The target is a pentapeptide repeat-containing protein from Nocardiaceae, and the sequence here may be one domain of it. Proteins of this family coil their short repeats into a regular, stacked β-helix.

Target sequence: MKKMRPIIQHINELSFAHCLSPSEDAPEASEDHSGAHFDDIDLANLRAEGTHFTQVVFTDVNFSDGHLARSHFNEVWIHQAQLIGTDLAETRWIDSQIGTSVLAGTALFDTEIFRVTFVGCKLTGVNLRGAELRDVSFVDCALREIDLSDTKMTDVTFPGSTVDDVRLDKARLHNVDLRDARAIGVASGYDSLTGMIISPHQLLDLAHEFALALGVTVSADEPSV

The binder is a 63-residue miniprotein that lays two helices across the target.

Starting design: MSRERRIRRRVYYEYFEQLKEAARLLYEADFAEDPEALEEASAALRAAFDRMYEEADRRVEEE

Backbone model:
């Protein structure tokens, strides 16, 4: 049985909730933000590269087309955010949770993501190439067209999630457990699956694709006599 | 991770605008629950990813 990090469902469950102060201003690039609650703010096209967030809460925030590359997120709780076309390349995430949010066309390449939970999120066309994920859970998420090529993933799970058309070329996987996923589809990288864990049911669902990836011909035709 | 990673990273930044546009269309098609639009947008996004990776590979071999 794998132990899961508790999912924080309400702000008052955060260990730092008593230290939060509302912020009416957008975060600024290369600044340090601590103990801030950004609520119901339209941050479209935000320029906040190289920004450090520690013990920060974002609720109902629009990050569409934002520029937050090389930023650091430590003990950050995000809920009901829009991360459509957001540049989060080369960011570092530690002890954080992203819930009930949309990530579409989001750049997350060359990121470091440690002890992070995505819960109830929809991820579409997300570029995670070259990222390092350690102790990451995707809980009840819908993942479609996600690029995990050249990643290093250690202790990653997908409980209740659908994973469709994921790319895993040259990925290095250690204890990547898909047994509790509702659906699995791998678009590429079938030669890089060492360290992936699947259930017997998932094996049956993937058997045809495994055979094709190995160069096996699968035919229902009767052999000639 | 040195020179090859830096070359690839540069290409990823260069292709970011077209990838986010393609992904936005896929997200909109999925939201509209239109299966034909979803299939077309998914194929377009996959093609955009392929173009980016082919260019990155090409530059790594040239540089």
């Amino acid at each position: 049985m794998k132990k899961m990090r508790p999912i924080i469902q309400h702000i008052n469950e955060l260990s730092f909730a008593h230290c939060l102060s509302p912020s009416e201003d957008a975060p600024e690039a290369s600044e340090d933000h601590s103990g801030a609650h950004f609520d119901d703010i339209d941050l479209a096209n935000l320029r906040a590269e190289g920004t450090h967030f520690t013990q920060v809460v974002f609720t109902d925030v629009n990050f569409s087309d934002g520029h937050l590359a090389r930023s650091h997120f430590n003990e950050v709780w995000i809920h009901q955010a829009q991360l459509i076309g957001t540049d989060l390349a080369e960011t570092r995430w530690i002890d954080s949770q992203i819930g009930t949010s949309v990530l579409a066309g989001t750049a997350l390449f060359d990121t470091e993501i440690f002890r992070v939970t995505f819960v109830g999120c929809k991820l579409t066309g997300v570029n995670l190439r070259g990222a390092e994920l350690r102790d990451v859970s995707f809980v009840d998420c819908a993942l479609r067209e996600i690029d995990l090529s050249d990643t290093k993933m250690t202790d990653v799970t997908f409980p209740g999630s659908t994973v469709d058309d994921v790319r895993l070329d040259k990925a290095r996987l250690h204890n990547v457990d898909l047994r509790d996923a509702r659906a699995i589809g791998v678009a590429s990288g079938y030669d890089s699956l060492t360290g992936m864990i699947i259930s017997p049911h998932q094996l049956l669902d993937l058997a045809h694709e495994f055979a094709l990836a190995l160069g096996v011909t699968v035919s229902a035709d009767e052999p000639s006599v | 991770m040195s020179r090859e990673r830096r070359i690839r990273r540069r290409v990823y930044y260069e292709y970011f605008e077209q990838l986010k546009e393609a992904a936005r269309l896929l997200y909109e098609a999925d939201f509209a629950e239109d299966p034909e639009a979803l299939e077309e947008a998914s194929a377009a996004l996959r093609a955009a990813f392929d173009r980016m990776y082919e260019e990155a590979d090409r530059r790594v071999e040239e540089e």

The site is a mix of strands and loops. Its acidic residues include Asp65, Glu90, Asp110, Glu145 and Asp147, and its basic ones include Lys122, Arg129, Arg144, Arg167 and Lys170. Among them lie less polar spots such as Ile84, Val102, Ala104 and Phe109. In the starting design, helix 1 covers the stretch from Asp65 to Lys122 and helix 2 sits nearer Glu145 and Arg167. Every structure and every outcome below is computed from a model of the interface, not measured at the bench. Each step edits the best design so far.

Step 1 makes two edits: proline in place of Tyr12 on helix 1, and isoleucine in place of Tyr53 on helix 2. The double edit is predicted to bind far worse, so the starting design stays. Tyr12 lies against the target's Phe109 and Arg129, and Pro12 touches nothing steadily. Tyr53 lies against Arg129, Asp147 and Arg167 and hydrogen-bonds to Asp147, while Ile53 keeps only Arg129. The binder's Arg5 and Arg9 also lose salt bridges, to Asp110 and Glu90. Proline tends to disrupt a helix, which may be part of the damage, but the two edits can't be separated here.

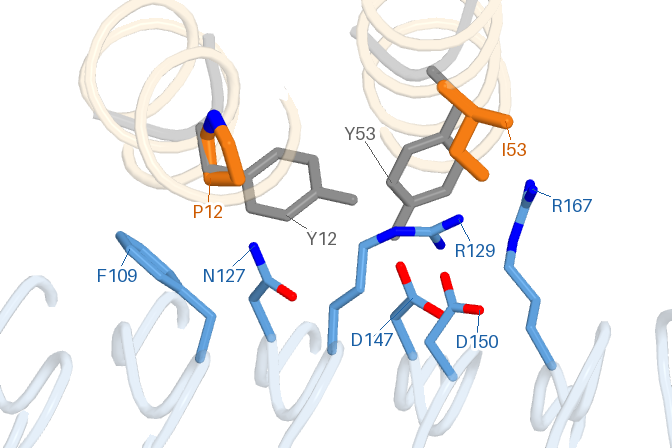
Proline in place of Tyr12 and isoleucine in place of Tyr53, with the old side chains in gray, the new ones in orange and target residues including Phe109, Arg129, Asp147 and Arg167 in blue. The close-ups each come from a single predicted structure, whose polar contacts are dashed; only those that persist from model to model count as bonds in the text.

Step 2 pairs asparagine in place of Arg5 with valine in place of Tyr27, both on helix 1. Together they are expected to reduce affinity, and the starting design is kept. Arg5 loses its salt bridge with the target's Asp110. Tyr27 spans Ile84, Val102 and Ala104, but Val27 reaches only Ile84. A likely reason is that valine is too small to cover the patch a tyrosine covers, though this step alone can't say which edit costs more.

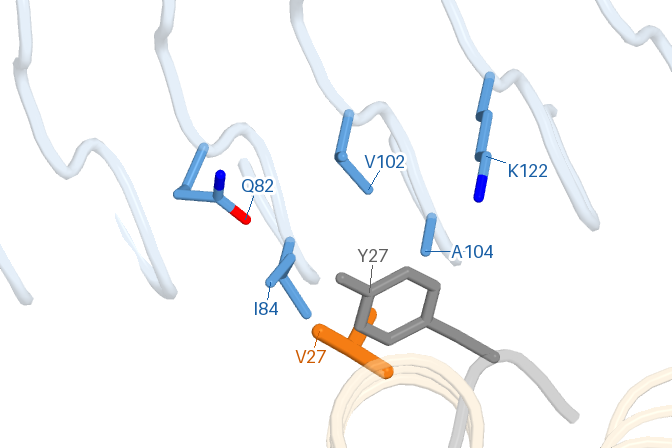
Valine in place of Tyr27, drawn with the target's Ile84, Val102, Ala104 and Lys122.

Step 3 tests glutamate in place of Arg5, near the start of helix 1. Predicted binding is about the same, and the edit is not carried forward. The arginine's salt bridge with the target's Asp110 disappears, and Glu5 makes no steady contact, as might be expected when an acid faces an acid. The model seems to put little weight on that lost salt bridge.

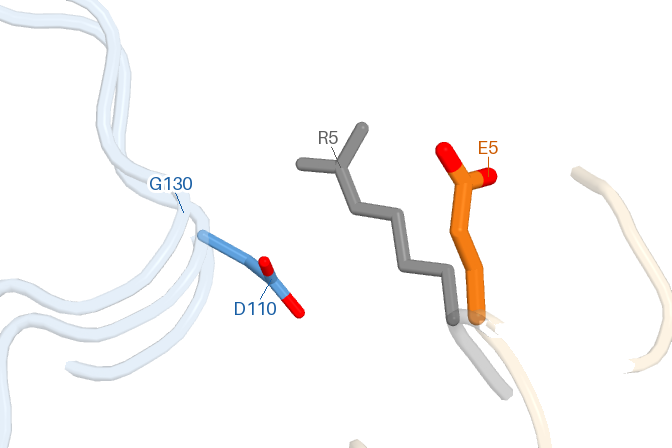
Glutamate in place of Arg5, drawn with the target's Asp110 and Gly130.

Step 4 tries glutamine in place of Tyr13, in the middle of the helix 1 contact surface. The edited design is predicted to bind worse, so Tyr13 stays. Tyr13 rests against the target's Ala89 and Phe109 and hydrogen-bonds to Glu90. Gln13 manages only a light touch on Phe109. The loss of the aromatic ring, which suits a neighbor like Phe109, probably contributes.

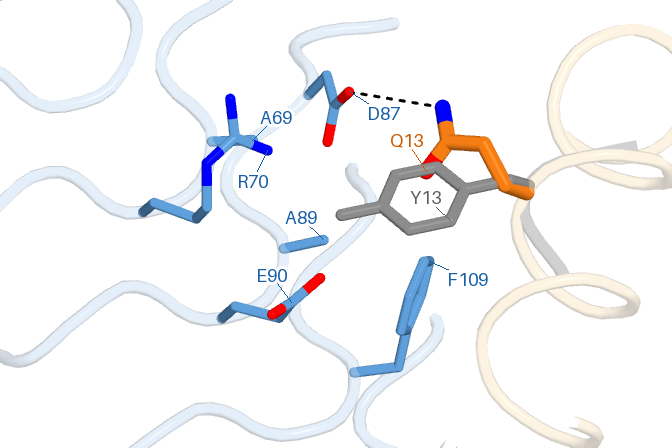
Glutamine in place of Tyr13, drawn with the target's Ala89, Glu90 and Phe109.

Step 5 returns to position 5 with methionine in place of Arg5. Again the predicted binding hardly moves, and the best design so far is unchanged. Met5 carries no charge to pair with the target's Asp110 and finds no steady contact of its own. The result suggests that this end of helix 1 adds little to the modelled interface.

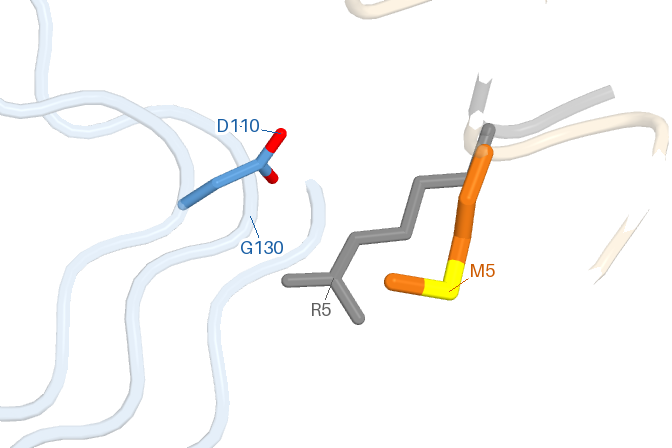
Methionine in place of Arg5, drawn with the target's Asp110 and Gly130.

Step 6 places valine in place of Ala23, on helix 1 where it runs close to the target. This is expected to reduce affinity, and Ala23 is retained. The valine itself gains contact, lying against the target's Ala104, Gly105 and Gly125, which the alanine only grazes. Elsewhere, though, Tyr27 loses Val102 and Ala104, and Ser42 loses its hydrogen bond to Glu145. The extra bulk may push neighboring contacts out of place.

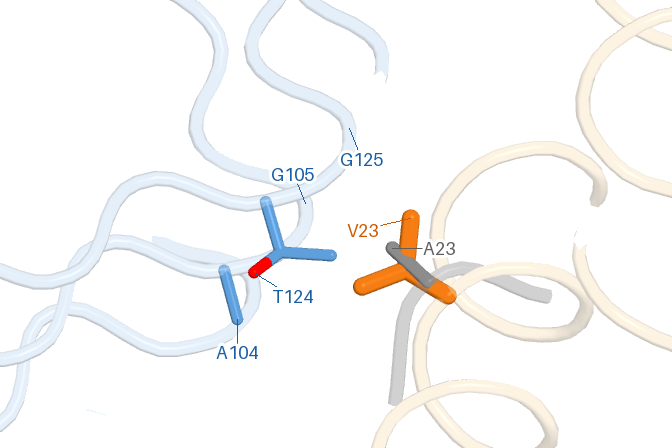
Valine in place of Ala23, drawn with the target's Ala104, Gly105, Thr124 and Gly125.

Step 7 puts phenylalanine in place of Tyr13, which removes just the hydroxyl group. The design is predicted to bind far worse, and the edit is dropped. Tyr13's hydrogen bond to the target's Glu90 goes, and so does its packing against Ala89 and Phe109, leaving Phe13 with no steady contact. The hydroxyl probably helps hold the ring in place. Why phenylalanine does worse than glutamine at this position isn't clear from the contacts.

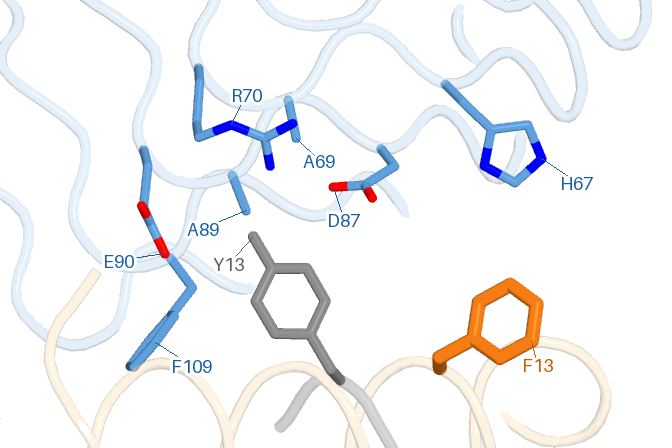
Phenylalanine in place of Tyr13, drawn with the target's Ala89, Glu90 and Phe109.

Step 8 combines lysine in place of Arg5 with glutamate in place of Asp30, at the two ends of helix 1's contact surface. Predicted binding is about the same, so neither edit is adopted. Lys5 only brushes the target's Asp110, without the arginine's salt bridge. Asp30 pairs with Lys122, and Glu30 pairs with both Lys122 and Arg144. The longer acid reaches one more basic residue, yet the pair of edits brings no predicted gain.

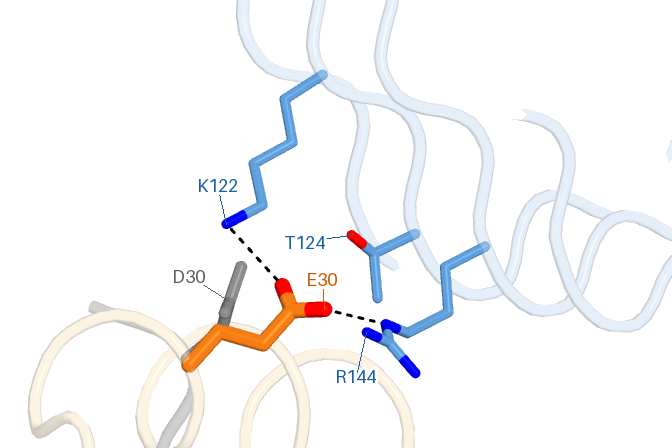
Glutamate in place of Asp30, drawn with the target's Lys122, Thr124 and Arg144.

Step 9 makes the lysine edit alone, in place of Arg5. It too leaves predicted binding about where it was, and the starting design remains the reference. Lys5 makes the same faint contact with the target's Asp110. Since this edit is neutral both alone and alongside Glu30, the change at position 30 appears to matter little as well.

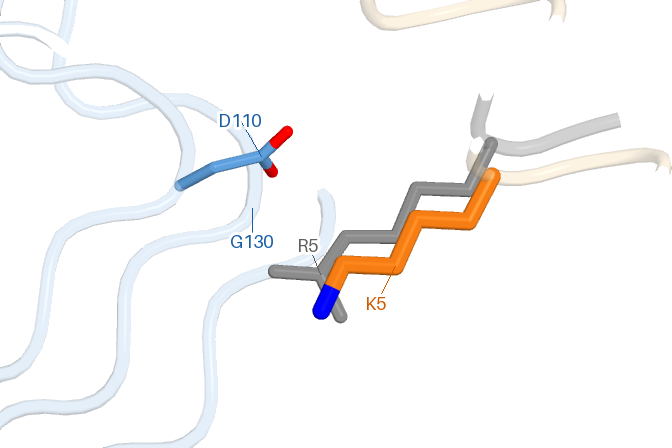
Lysine in place of Arg5, drawn with the target's Asp110 and Gly130.

Step 10 places asparagine in place of Tyr12 on helix 1. This design is predicted to bind better and becomes the best design so far. Tyr12 lies against the target's Phe109 and Arg129. Asn12 keeps Phe109, gives up Arg129 and gains a hydrogen bond to Asn127. A small polar side chain seems to suit this polar neighborhood, even though the binder's Arg8 now sits near Arg129, a pairing of like charges.

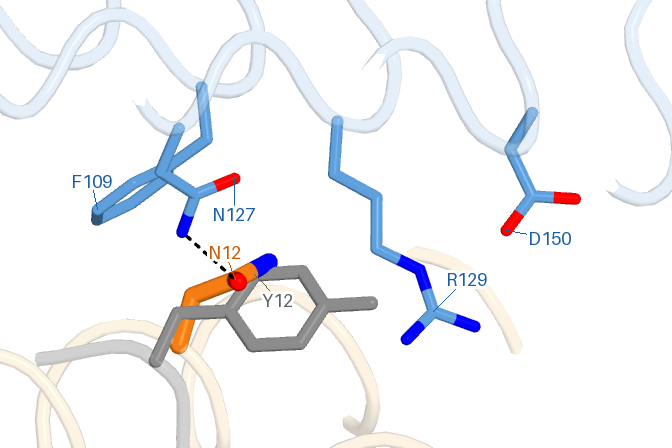
Asparagine in place of Tyr12, drawn with the target's Phe109, Asn127, Arg129 and Asp150.

Step 11, built on Asn12, pairs tyrosine in place of Lys20 on helix 1 with lysine in place of Asp50 on helix 2. The result is predicted to bind far worse, and both edits are discarded. Lys20's salt bridge with the target's Asp65 becomes a hydrogen bond from Tyr20, which also rests against Asp65, Ile84 and Gly85. Asp50's salt bridge with Arg167 vanishes, and Lys50 has no steady contact. Placing a positive charge near Arg167 is a plausible cause, but the edits were not tested apart.

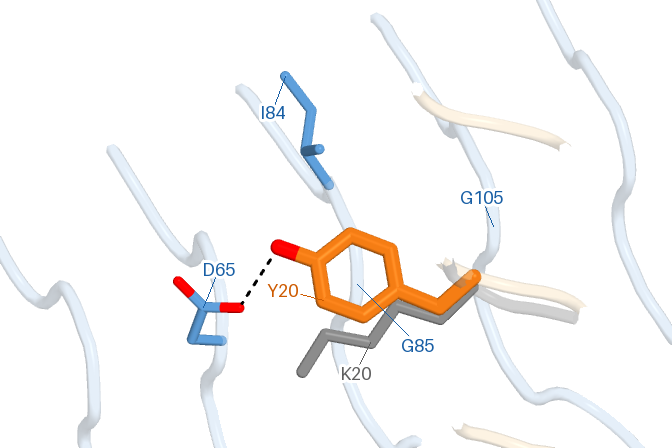
Tyrosine in place of Lys20, drawn with the target's Asp65, Ile84, Gly85 and Gly105.

Step 12 tests tryptophan in place of Leu45 on helix 2. The larger side chain is expected to reduce affinity, so Leu45 stays. Leu45 lies against the target's Glu145, and Trp45 covers both Glu145 and Gly125. Arg5 even gains a hydrogen bond to the backbone of Gly130. The listed contacts improve while the prediction worsens, so they don't explain this outcome.

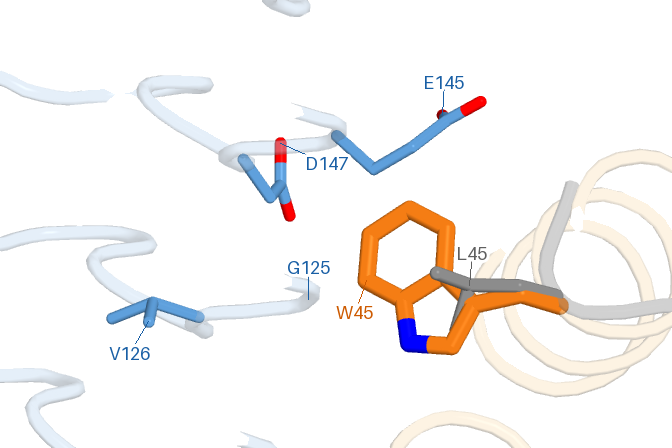
Tryptophan in place of Leu45, drawn with the target's Gly125, Val126, Glu145 and Asp147.

Step 13 joins lysine in place of Arg24 on helix 1 with glutamate in place of Leu38 on helix 2. The pair is predicted to bind better, and both edits are carried forward with Asn12. Lys24 keeps the arginine's salt bridge with the target's Asp65 and also rests against Ile84. Leu38 has no steady contact, whereas Glu38 forms a salt bridge with Arg144. The new pairing of opposite charges is a reasonable explanation, though the step doesn't isolate it.

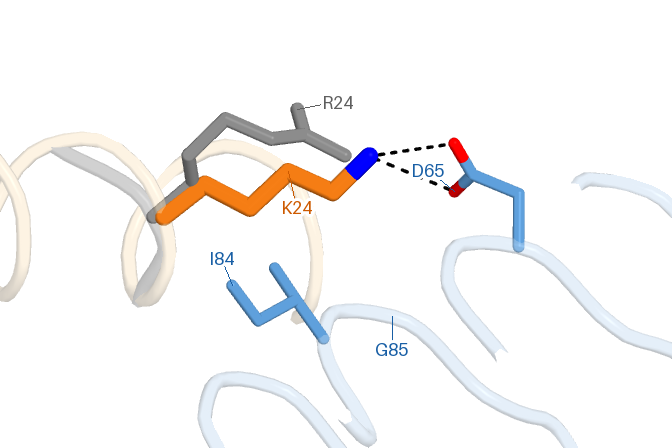
Lysine in place of Arg24, drawn with the target's Asp65, Ile84 and Gly85.

Step 14 brings in phenylalanine in place of Leu26 on helix 1 and leucine in place of Arg46 on helix 2. Together they are predicted to bind worse, and the best design so far holds. Phe26 keeps the leucine's contacts with the target's Thr124 and Arg144 and adds Glu145. Leu46 still lies against Glu145, and its backbone keeps a hydrogen bond to Arg167, but the arginine's salt bridge with Glu145 is gone. Losing that charge pair may matter, but the edits came together.

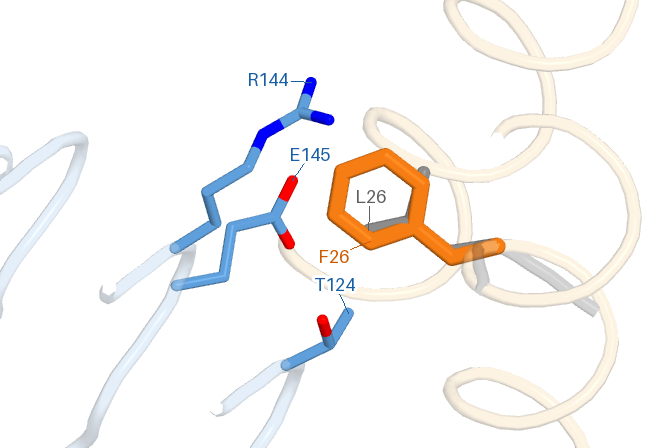
Phenylalanine in place of Leu26, drawn with the target's Thr124, Arg144 and Glu145.

Step 15 sets glutamine in place of Phe49 on helix 2. The edit is expected to enhance affinity, and it is kept. Phe49 spreads over the target's Gly125, Asn127, Asp147 and Arg167. Gln49 keeps only Arg167 but adds a hydrogen bond to it. Arg8 loses a salt bridge with Asp150, while Tyr27 gains contact with Thr124. A polar side chain probably suits this charged and polar surface better than an exposed ring.

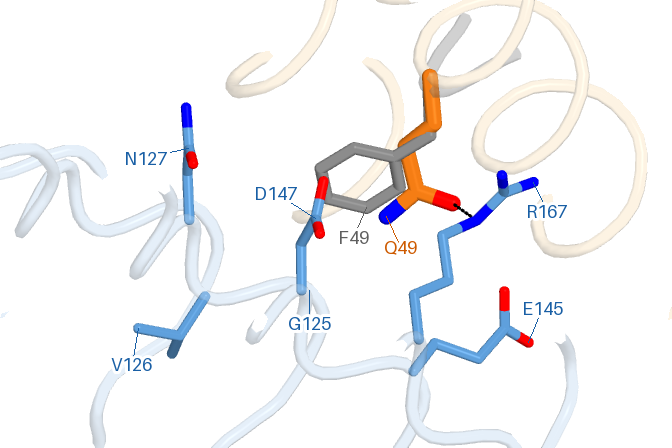
Glutamine in place of Phe49, drawn with the target's Gly125, Asn127, Asp147 and Arg167.

That makes the design from step 15 the best overall. It carries Asn12, Lys24, Glu38 and Gln49, and it is predicted to bind far better than the starting design, with a modelled interface the prediction treats as confident.

Final design: MSRERRIRRRVNYEYFEQLKEAAKLLYEADFAEDPEAEEEASAALRAAQDRMYEEADRRVEEE

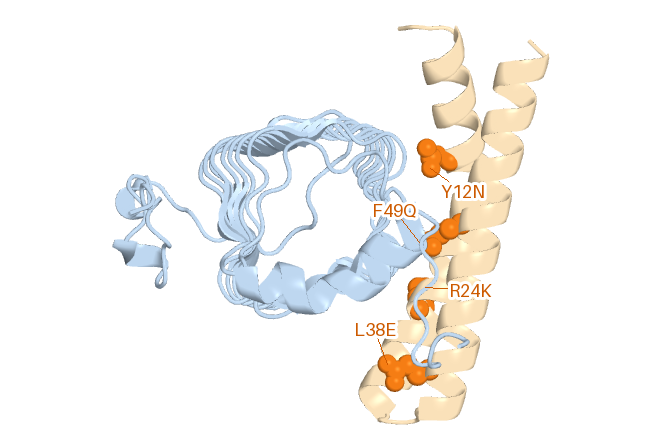
The whole final complex, with the target in pale blue, the binder in pale orange and the side chains that differ from the start as orange spheres.

So what does this target want from a binder? The predictions favor these choices:

On helix 1, Tyr13 is the clearest anchor. It needs both its ring, against Ala89 and Phe109, and its hydroxyl, near Glu90, since glutamine and phenylalanine each do worse. Position 12 favors a small polar residue such as asparagine, which reaches Asn127. Proline there is a poor bet, though it was only tried alongside a change at Tyr53. Position 23 should stay small. Tyr27 looks worth keeping for its broad contact with the strands, and its valine edit came with a change at position 5, where three other replacements are neutral. Position 5 itself is tolerant, and position 30 seems content with either acid.

Charges should be matched to the surface. Lysine at positions 20 and 24 pairs with Asp65, and acids at positions 38 and 50 pair with Arg144 and Arg167. The evidence for each is shared with another edit, so treat these as sensible defaults.

On helix 2, position 49 favors polar glutamine over phenylalanine, and position 45 favors leucine over tryptophan. The main things to avoid are bulk where the helices sit close to the target, a positive charge facing Arg167, and the assumption that more contact always means better predicted binding.